The target was a LUD domain-containing protein from Nitrososphaerota.

Target sequence: MTDAVSRFVSNATAAGSEVVELKTLGECFKRVVEVLQVEGVKHVSVQPSSATAPLYEMLRGMGYNVVSPAAGIKPLSVVEAGISPAELGIAETGTVVVATDSEAARLVSALPLINIILLDKSNIIESLVDAHRWVRGFISKGYAVSFITGPSKTGDIELKMVKGVHGPHRVLVFIHES

Starting antibody Fv, with VH and VL each numbered sequentially: VH: QVQLVQSGAEVKKPGSSVKVSCKASGGTSKKFMISWVRQAPGQGLEWMGWIFPKYDFTNYAQKFQGRVIITADESSNTAYMELNSLKSEDTAVYYCAKRPVTYNEDEGTFTDEPFDIWGQGTMVTVSS VL: DIVLTQTPLSLPVSLGDQASISCRSSQSLIDDDGDNLVHWYLQKPGQSPKLLIYKASNRASGVPDRFSGSGSGTDFTLKISRVEAEDLGVYFCSQMGGKPPFTFGAGTKLELK

Modelled complex:
Amino acid sequence: MTDAVSRFVSNATAAGSEVVELKTLGECFKRVVEVLQVEGVKHVSVQPSSATAPLYEMLRGMGYNVVSPAAGIKPLSVVEAGISPAELGIAETGTVVVATDSEAARLVSALPLINIILLDKSNIIESLVDAHRWVRGFISKGYAVSFITGPSKTGDIELKMVKGVHGPHRVLVFIHES
Amino acid sequence: QVQLVQSGAEVKKPGSSVKVSCKASGGTSKKFMISWVRQAPGQGLEWMGWIFPKYDFTNYAQKFQGRVIITADESSNTAYMELNSLKSEDTAVYYCAKRPVTYNEDEGTFTDEPFDIWGQGTMVTVSS
Amino acid sequence: DIVLTQTPLSLPVSLGDQASISCRSSQSLIDDDGDNLVHWYLQKPGQSPKLLIYKASNRASGVPDRFSGSGSGTDFTLKISRVEAEDLGVYFCSQMGGKPPFTFGAGTKLELK
């Protein structure tokens, strides 16, 4: 799947995503912190998962205002950066797939202007056709599924109800091997 | 279950340094934080800082910033706390304690977990 | 820093008495999920602290049901319905309510009259 990874990086980059290949999830966490520091971010949100729980603790320990998705739309509207784990990367289109068990958690990748996606290299698949099996599995469990291909001026139509906020301006994809 | 075993008691002179070890044994998960908490004789508990051993990431309480260094050696499952420029008021029992990394899979949320396992404590006495 | 104020600092009892210990926080300890991030520990003489109650009201594994916790926001209470000899020691409340530093109450010494 080296070919699929190279194809994903090429297509995601062409779609305007900033793609970085790293060795470990821990290196992704360090790179997240570097981005937050360079951008002067004060308010962040992290999609809850077992993979992101260490980052959540790190950011809280560093003194960031880590806004829970459970706090709702208004508290999330001040969040400058959101960090989410991807379930899949689709090489054919340079698309990442984010699945959340609530609409509130979906806002972590939809609302903030800086959208950081953590993608396990082993979850990069070749085609959208193959993704349908995985997506159908998530939807049957009641998950909300988002497809993200590059930065979008489109933020969801629902995001227009959040005063003064537009969809992600930057999409960063940090690929990790382990 | 995970157990935390600390190094033995130490007697130190003012101005010197002490390094206390905390070895984790039992569990195989490295997805937990090690905190250092001290207790002066007859006093309450005071949090000093923590390390996330798997990611070698540390934070220190402001009071100890610049005097405390917390490290970990993943190969030996051991965390260390070094306190420099010792004073008589640093006489205390030093504990390591762990909390799990907090994700509630059933609710899909992060939760804060208490310190659930404590080391036996290391008495450090600072006297002239 | 969040300050936890325990009362009383010393609680003399007879075996079989009910005991009640208060912990008041300088700030609300309710997290975004509605959980109260207050924990209770017992430290017996010469021992490290042991977790008794977590998130205000949940008993840790192996803790007898004579221990109960209650309260919300800033005011929390630990109760022992019938004190036994093994319950003697110092009780601490603690908070881990979002950001370090994690802080502790000064302790309440439960001791025989």
């Amino acid at each position: 799947m080296t070919d699929a990874v190279s194809r994903f990086v090429s297509n995601a980059t062409a779609a305007g995503s900033e793609v970085v290949e790293l060795k470990t999830l821990g290196e992704c966490f360090k790179r997240v912190v570097e981005v937050l520091q360079v951008e002067g971010v004060k308010h962040v949100s992290v999609q809850p998962s077992s993979a992101t729980a260490p980052l959540y603790e790190m950011l809280r320990g560093m003194g960031y205002n880590v806004v829970s998705p459970a706090a709702g739309i208004k508290p999330l509207s001040v969040v400058e950066a959101g960090i989410s784990p991807a379930e899949l990367g689709i090489a054919e289109t340079g698309t990442v797939v984010v699945a959340t068990d609530s609409e509130a958690a979906r806002l972590v990748s939809a609302l903030p202007l800086i959208n950081i996606i953590l993608l396990d290299k082993s979850n990069i698949i070749e085609s959208l056709v193959d993704a349908h099996r995985w997506v159908r599995g998530f939807i049957s469990k009641g998950y909300a599924v988002s497809f993200i291909t590059g930065p979008s001026k489109t933020g969801d139509i629902e995001l227009k109800m959040v005063k003064g906020v537009h969809g992600p301006h930057r999409v960063l994809v940090f690929i990790h091997e382990s | 279950q995970v157990q935390l075993v600390q190094s033995g008691a130490e007697v130190k002179k003012p101005g010197s340094s002490v390094k206390v070890s905390c070895k984790a044994s039992g569990g195989t998960s490295k997805k937990f934080m090690i905190s250092w908490v001290r207790q002066a004789p007859g006093q309450g508990l005071e949090w000093m800082g923590w390390i996330f051993p798997k990611y070698d990431f540390t934070n220190y309480a402001q009071k100890f910033q610049g005097r405390v260094i917390i490290t970990a050696d993943e190969s030996s499952n051991t965390a260390y706390m070094e306190l420099n420029s010792l004073k008589s008021e640093d006489t205390a029992v030093y504990y390591c304690a762990k909390r799990p990394v907090t994700y509630n899979e059933d609710e899909g949320t992060f939760t804060d977990e208490p310190f659930d396992i404590w080391g036996q404590g290391t008495m450090v006495t600072v006297s002239s | 820093d969040i300050v936890l104020t325990q009362t009383p600092l010393s609680l003399p009892v007879s075996l079989g008495d009910q005991a009640s210990i208060s912990c008041r926080s300088s700030q609300s300890l309710i997290d975004d999920d509605g959980d109260n991030l207050v924990h209770w520990y017992l430290q017996k003489p010469g021992q490290s602290p042991k977790l008794l109650i977590y998130k205000a009201s949940n008993r840790a594994s192996g803790v007898p049901d004579r221990f109960s916790g209650s309260g919300s926001g800033t005011d929390f209470t630990l109760k022992i319905s019938r004190v036994e000899a093994e319950d003697l020691g110092v009780y601490f409340c603690s908070q881990m309510g979002g950001k370090p530093p994690f802080t502790f109450g000064a302790g309440t010494k439960l001791e025989l009259k």

All structures and binding effects described here were computed, and none was measured.

The first design carried VH Phe110→Tyr + VL Gly98→Leu. Phe110, in CDR-H3, lay against target Val46, Gln47, Pro48, Thr52, Ala53 and Tyr56, while Gly98, in CDR-L3, made a backbone hydrogen bond to target Arg60. The predicted hold on the target was far looser, and the starting Fv remained the running best. Tyr110 hydrogen-bonded to Thr52 but lost Val46 and Gln47. Leu98 gave up the bond to Arg60 and only grazed target Gly63 and Tyr64, and VL Asp32 left target Ser68. The hydroxyl may have displaced a well-seated ring, or leucine may have disfavored a loop shape open to glycine; the two effects could not be separated.

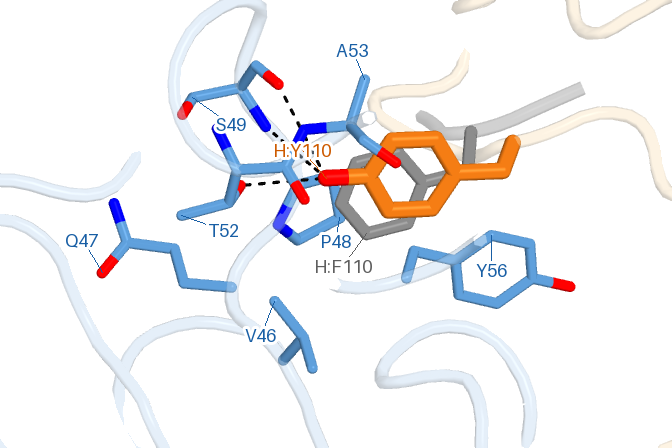
VH Phe110→Tyr near target Val46, Gln47, Pro48, Thr52, Ala53 and Tyr56, with the old side chain gray, the new one orange and target residues blue. Throughout, dashed lines are the polar contacts of just the one model drawn; the discussion ignores those that don't recur across predictions.

Next came VH Tyr55→His in CDR-H2, where the tyrosine rested on target Gly26, Phe29 and Pro54. This change was expected to lower affinity, and it was dropped. His55 kept Phe29 and Pro54 and exchanged Gly26 for Leu25. In CDR-H3, VH Thr102 settled against target Glu57 while VH Val101 left Ala53. A smaller, more polar ring probably covered this nonpolar helical patch less well.

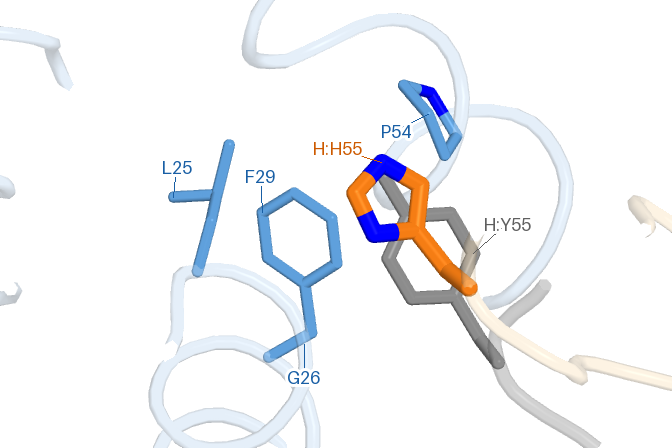
VH Tyr55→His near target Leu25, Gly26, Phe29 and Pro54.

VL Asp33→Thr altered a CDR-L1 residue that only brushed target Ala70. The modelled interaction kept about the strength of the running best, which stayed unchanged. Thr33 skimmed Ser68 and Ala70 without engaging either firmly, suggesting that the charge at this edge position mattered little.

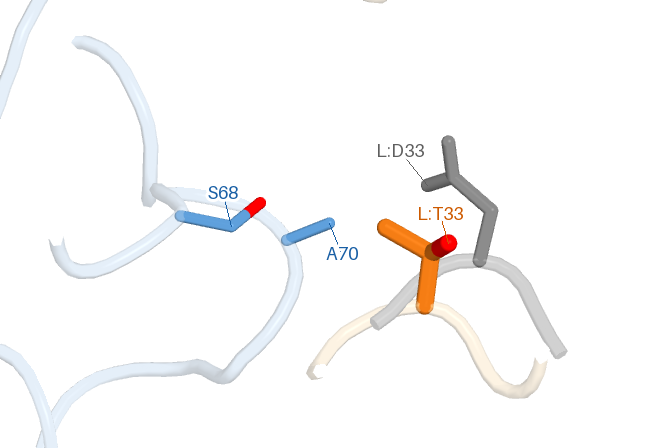
VL Asp33→Thr near target Ser68 and Ala70.

VH Thr102→Pro + VL Asp33→Asn followed. Thr102 made only light contact with target Ala53 and Glu57, as Asp33 did with Ala70. Benchmarked against the running best, this design ranked higher for predicted binding, and both changes were carried forward. Pro102 sat firmly against Ala53 and Glu57, VH Trp50 gained contact with Glu57, and Asn33 remained peripheral. Proline may have stiffened CDR-H3 while offering a nonpolar ring to the helix, but neither change was tried alone, so the gain belonged to the pair.

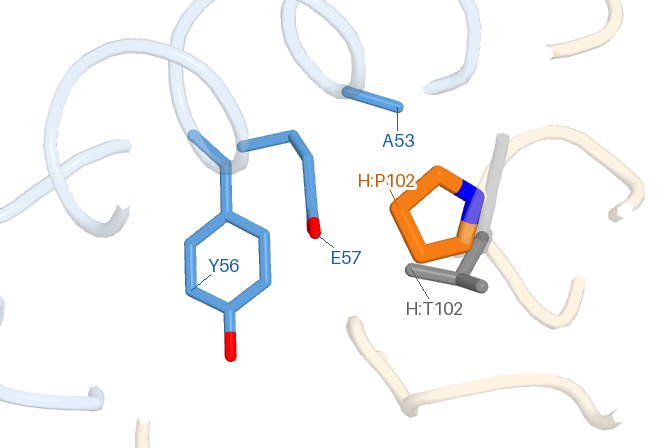
VH Thr102→Pro near target Ala53, Tyr56 and Glu57.

The next change was VH Trp50→Tyr in CDR-H2, where the indole leaned on target Glu57. The computed hold on the target was tighter, and this design became the running best. Tyr50 kept the contact with Glu57 and added a hydrogen bond to it. A phenolic hydroxyl is a good donor for a carboxylate, which likely explained the gain.

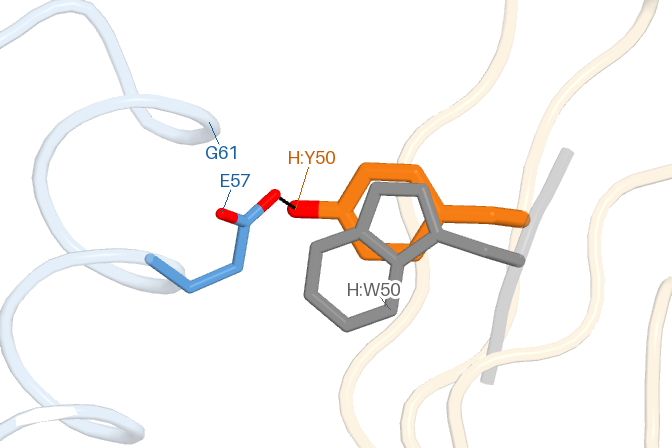
VH Trp50→Tyr near target Glu57 and Gly61.

VH Tyr50→Phe removed the hydroxyl from the ring that touched and hydrogen-bonded to target Glu57. The change was expected to reduce affinity, so Tyr50 stayed. Phe50 made no persistent contact with the target. Since the two residues differ only by the hydroxyl, that group appeared to be what tied the ring to Glu57.

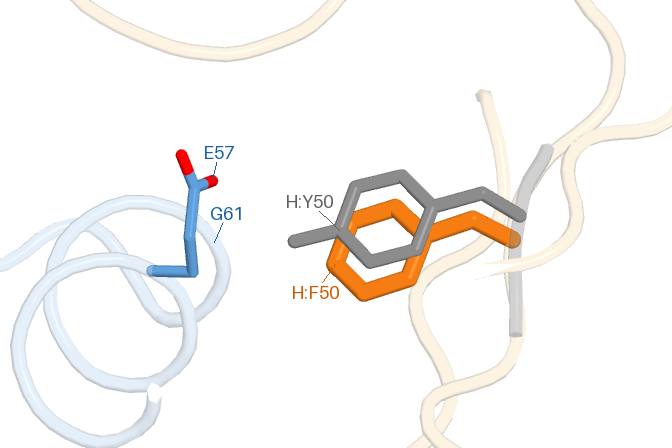
VH Tyr50→Phe near target Glu57 and Gly61.

VH Phe57→Thr replaced a CDR-H2 ring that lay on target Met58, Gly61 and Met62. The predicted interaction gained strength over the running best, and the change was kept. The Fv shifted on the target, bringing Thr57 against a different patch formed by Leu25, Phe29 and Pro54. VH Met33 moved from Glu57 to Pro54, VH Tyr50 also reached Pro54, and VH Tyr55 traded Gly26 and Phe29 for Leu25. The short, branched side chain probably allowed the antibody to settle around Pro54 in a way the bulky ring had prevented.

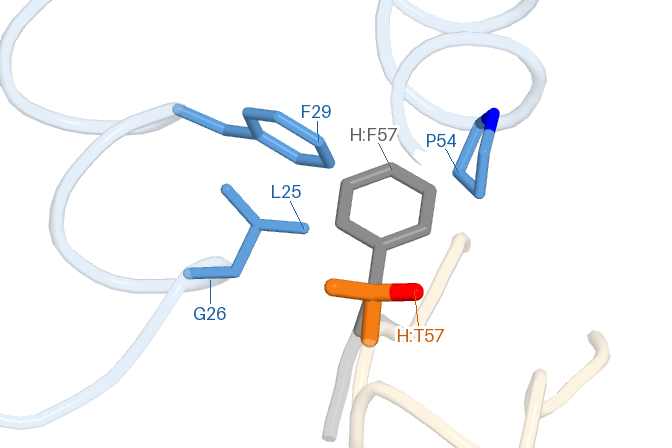
VH Phe57→Thr near target Leu25, Gly26, Phe29 and Pro54, with the old binder laid onto the new pose.

In CDR-H3, VH Tyr103→Trp enlarged the ring that covered target Pro48, Ser49 and Ser50. Set against the running best, the design ranked far lower for predicted binding and was discarded. Trp103 touched the same residues, so its own contacts did not explain the drop. Elsewhere, VH Met33 and Tyr50 left Pro54, Tyr50 lost its hydrogen bond to Glu57, and VH Tyr55 moved onto Gly26, Phe29 and Pro54. The larger ring may have nudged the whole Fv out of its favored position.

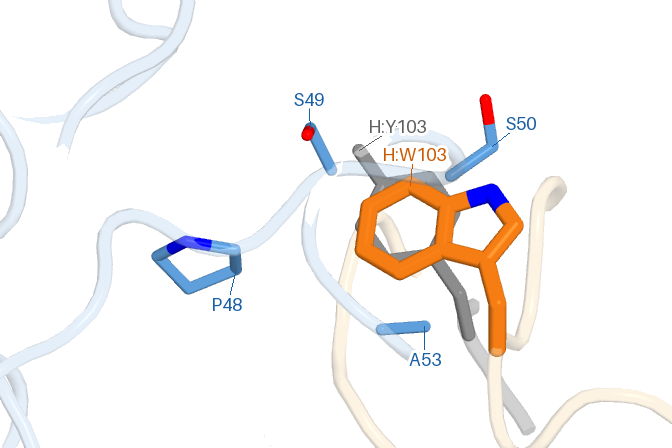
VH Tyr103→Trp near target Pro48, Ser49, Ser50 and Ala53.

VH Tyr50→Trp restored the starting residue at a position where tyrosine now touched target Pro54 and Glu57 and hydrogen-bonded to the latter. The modelled hold was much looser, and tyrosine was retained. Trp50 lay on Glu57 and Met58 with no hydrogen bond. VH Thr57 lost Leu25 and picked up Met58, VH Met33 left Pro54, and VH Tyr55 left Ala51. The indole apparently could neither present a donor to Glu57 nor preserve the fit around Pro54.

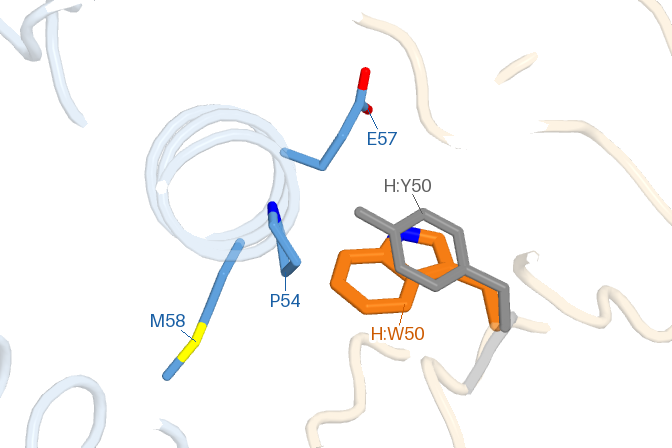
VH Tyr50→Trp near target Pro54, Glu57 and Met58, with the old binder laid onto the new pose.

VH Arg99→Asn changed the CDR-H3 residue that formed a salt bridge with target Glu57. This was expected to lower affinity sharply, and Arg99 was kept. Asn99 had no stable partner on the target. VH Tyr50 also lost its hydrogen bond to Glu57 and, along with VH Met33, its contact with Pro54. Asparagine is short and neutral, so it likely left the carboxylate without a countercharge and unsettled the neighboring contacts.

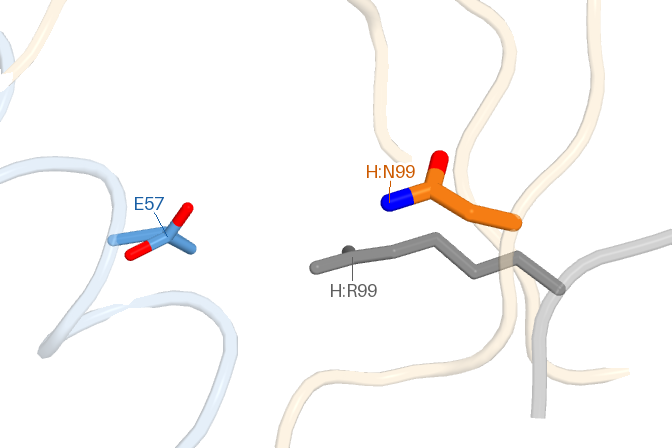
VH Arg99→Asn near target Glu57.

VH Tyr50→Phe was then tried with VH Thr57 in place, where the tyrosine contacted target Pro54 as well as hydrogen-bonding to Glu57. The computed interaction lost a great deal of strength against the running best, which stood. Phe50 still touched Glu57 but lacked the hydrogen bond and the Pro54 contact. VH Met33 slid from Pro54 to Glu57, and Thr57 lost Leu25 while gaining Met58. The hydroxyl thus seemed to matter in both poses, and in this one it may also have helped position the surrounding residues.

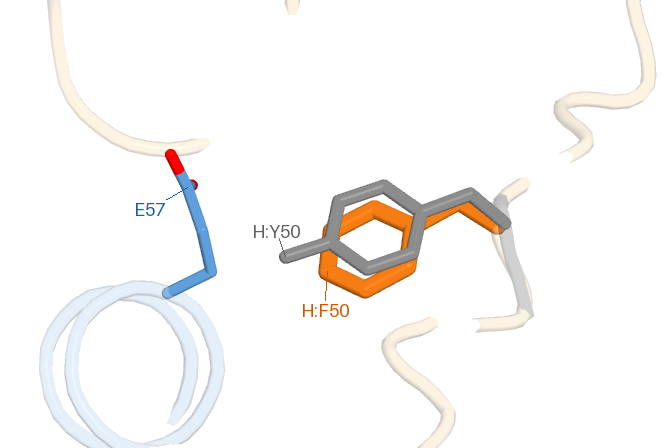
VH Tyr50→Phe near target Glu57, with the old binder laid onto the new pose.

VH Thr57→Met lengthened the side chain nestled against target Leu25, Phe29 and Pro54. Compared with the running best, the design ranked much lower for predicted binding and was set aside. Met57 kept Phe29 and Pro54 but exchanged Leu25 for Met58. VH Met33 and Tyr50 came off Pro54, and the hydrogen bond from Tyr50 to Glu57 was lost. Although methionine suits a nonpolar patch chemically, it was probably too long for the space available.

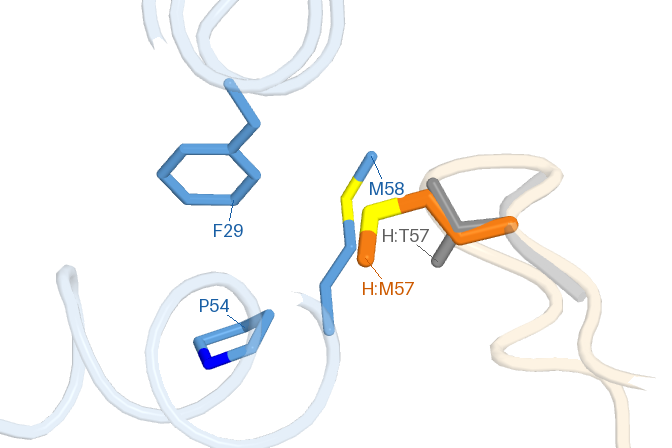
VH Thr57→Met near target Phe29, Pro54 and Met58, with the old binder laid onto the new pose.

Another design combined VH Tyr50→Trp + VH Tyr103→Trp. Tyr50 touched target Pro54 and hydrogen-bonded to Glu57, and Tyr103 lay over Pro48, Ser49 and Ser50. The predicted hold was far looser, and neither change was adopted. Trp50 rested on Glu57 and Met58 without the hydrogen bond, while Trp103 kept the tyrosine's neighbors. VH Met33 lost Pro54, and VH Thr57 lost Leu25. Each change had fared poorly alone, and the two larger rings evidently did not compensate for one another.

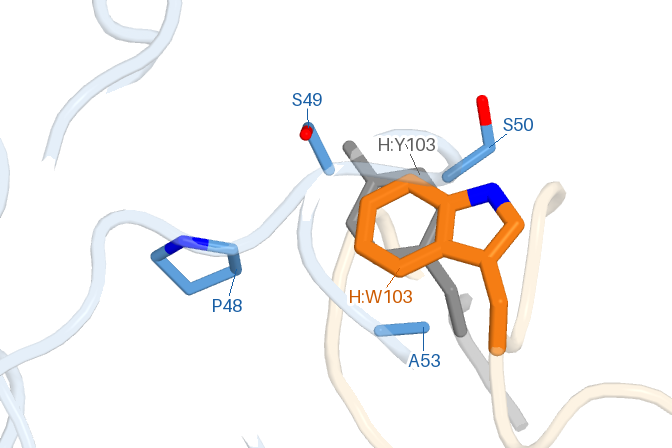
VH Tyr103→Trp near target Pro48, Ser49, Ser50 and Ala53.

VH Thr57→Arg put a long, charged side chain where threonine met target Leu25, Phe29 and Pro54. The change was expected to lower affinity greatly, and Thr57 remained. Arg57 left that patch entirely and touched only Met58. VH Met33 and Tyr50 lost Pro54, and VH Asp112 came close to the like-charged target Glu57. As with phenylalanine and methionine, size was the likely problem, compounded here by a charge ill suited to a nonpolar surface.

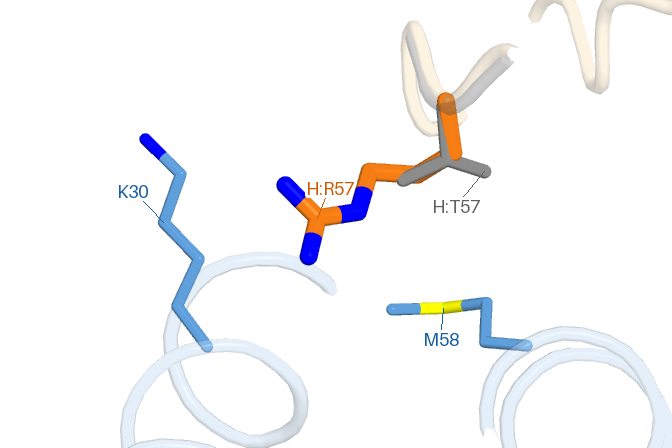
VH Thr57→Arg near target Lys30 and Met58.

The best design overall carried VH Trp50→Tyr + VH Phe57→Thr + VH Thr102→Pro + VL Asp33→Asn. It ranked far above the starting Fv for predicted binding, and its interface was modelled with confidence.

Final sequence: VH: QVQLVQSGAEVKKPGSSVKVSCKASGGTSKKFMISWVRQAPGQGLEWMGYIFPKYDTTNYAQKFQGRVIITADESSNTAYMELNSLKSEDTAVYYCAKRPVPYNEDEGTFTDEPFDIWGQGTMVTVSS VL: DIVLTQTPLSLPVSLGDQASISCRSSQSLIDDNGDNLVHWYLQKPGQSPKLLIYKASNRASGVPDRFSGSGSGTDFTLKISRVEAEDLGVYFCSQMGGKPPFTFGAGTKLELK

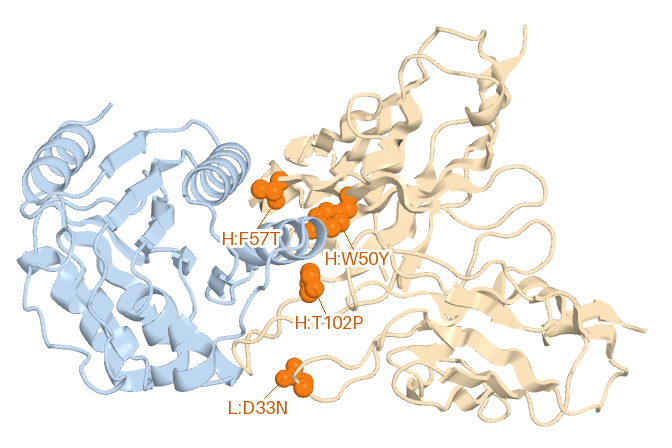
The final complex, with the target pale blue, the binder pale orange and the side chains that differ from the start shown as orange spheres.

The predictions favored a binder centered on the target helix bearing Pro54 and Glu57. Glu57 called for both a long, positive side chain, VH Arg99, and a hydroxyl donor, VH Tyr50. Pro54 was best surrounded by VH Met33, Tyr50, Phe52 and a compact residue at VH 57, where threonine also reached target Leu25 and Phe29. Tyrosine was preferred to histidine at VH 55, although that comparison preceded the shift in pose.

Along target Val46 to Tyr56, the favored design placed the rings of VH Phe110 and Tyr103, with VH Pro102 against Ala53. Target Arg60 was met by the backbone of VL Gly97 and Gly98. The support for Phe110, Pro102 and VL Gly98 came only from paired changes and was therefore less certain, while VL 33 appeared tolerant.

The predictions argued against removing either polar partner of Glu57, placing tryptophan at VH 50 or 103, and putting a bulky or long side chain at VH 57. On this target, a close fit around Pro54 and well-placed partners for Glu57 were favored over larger side chains.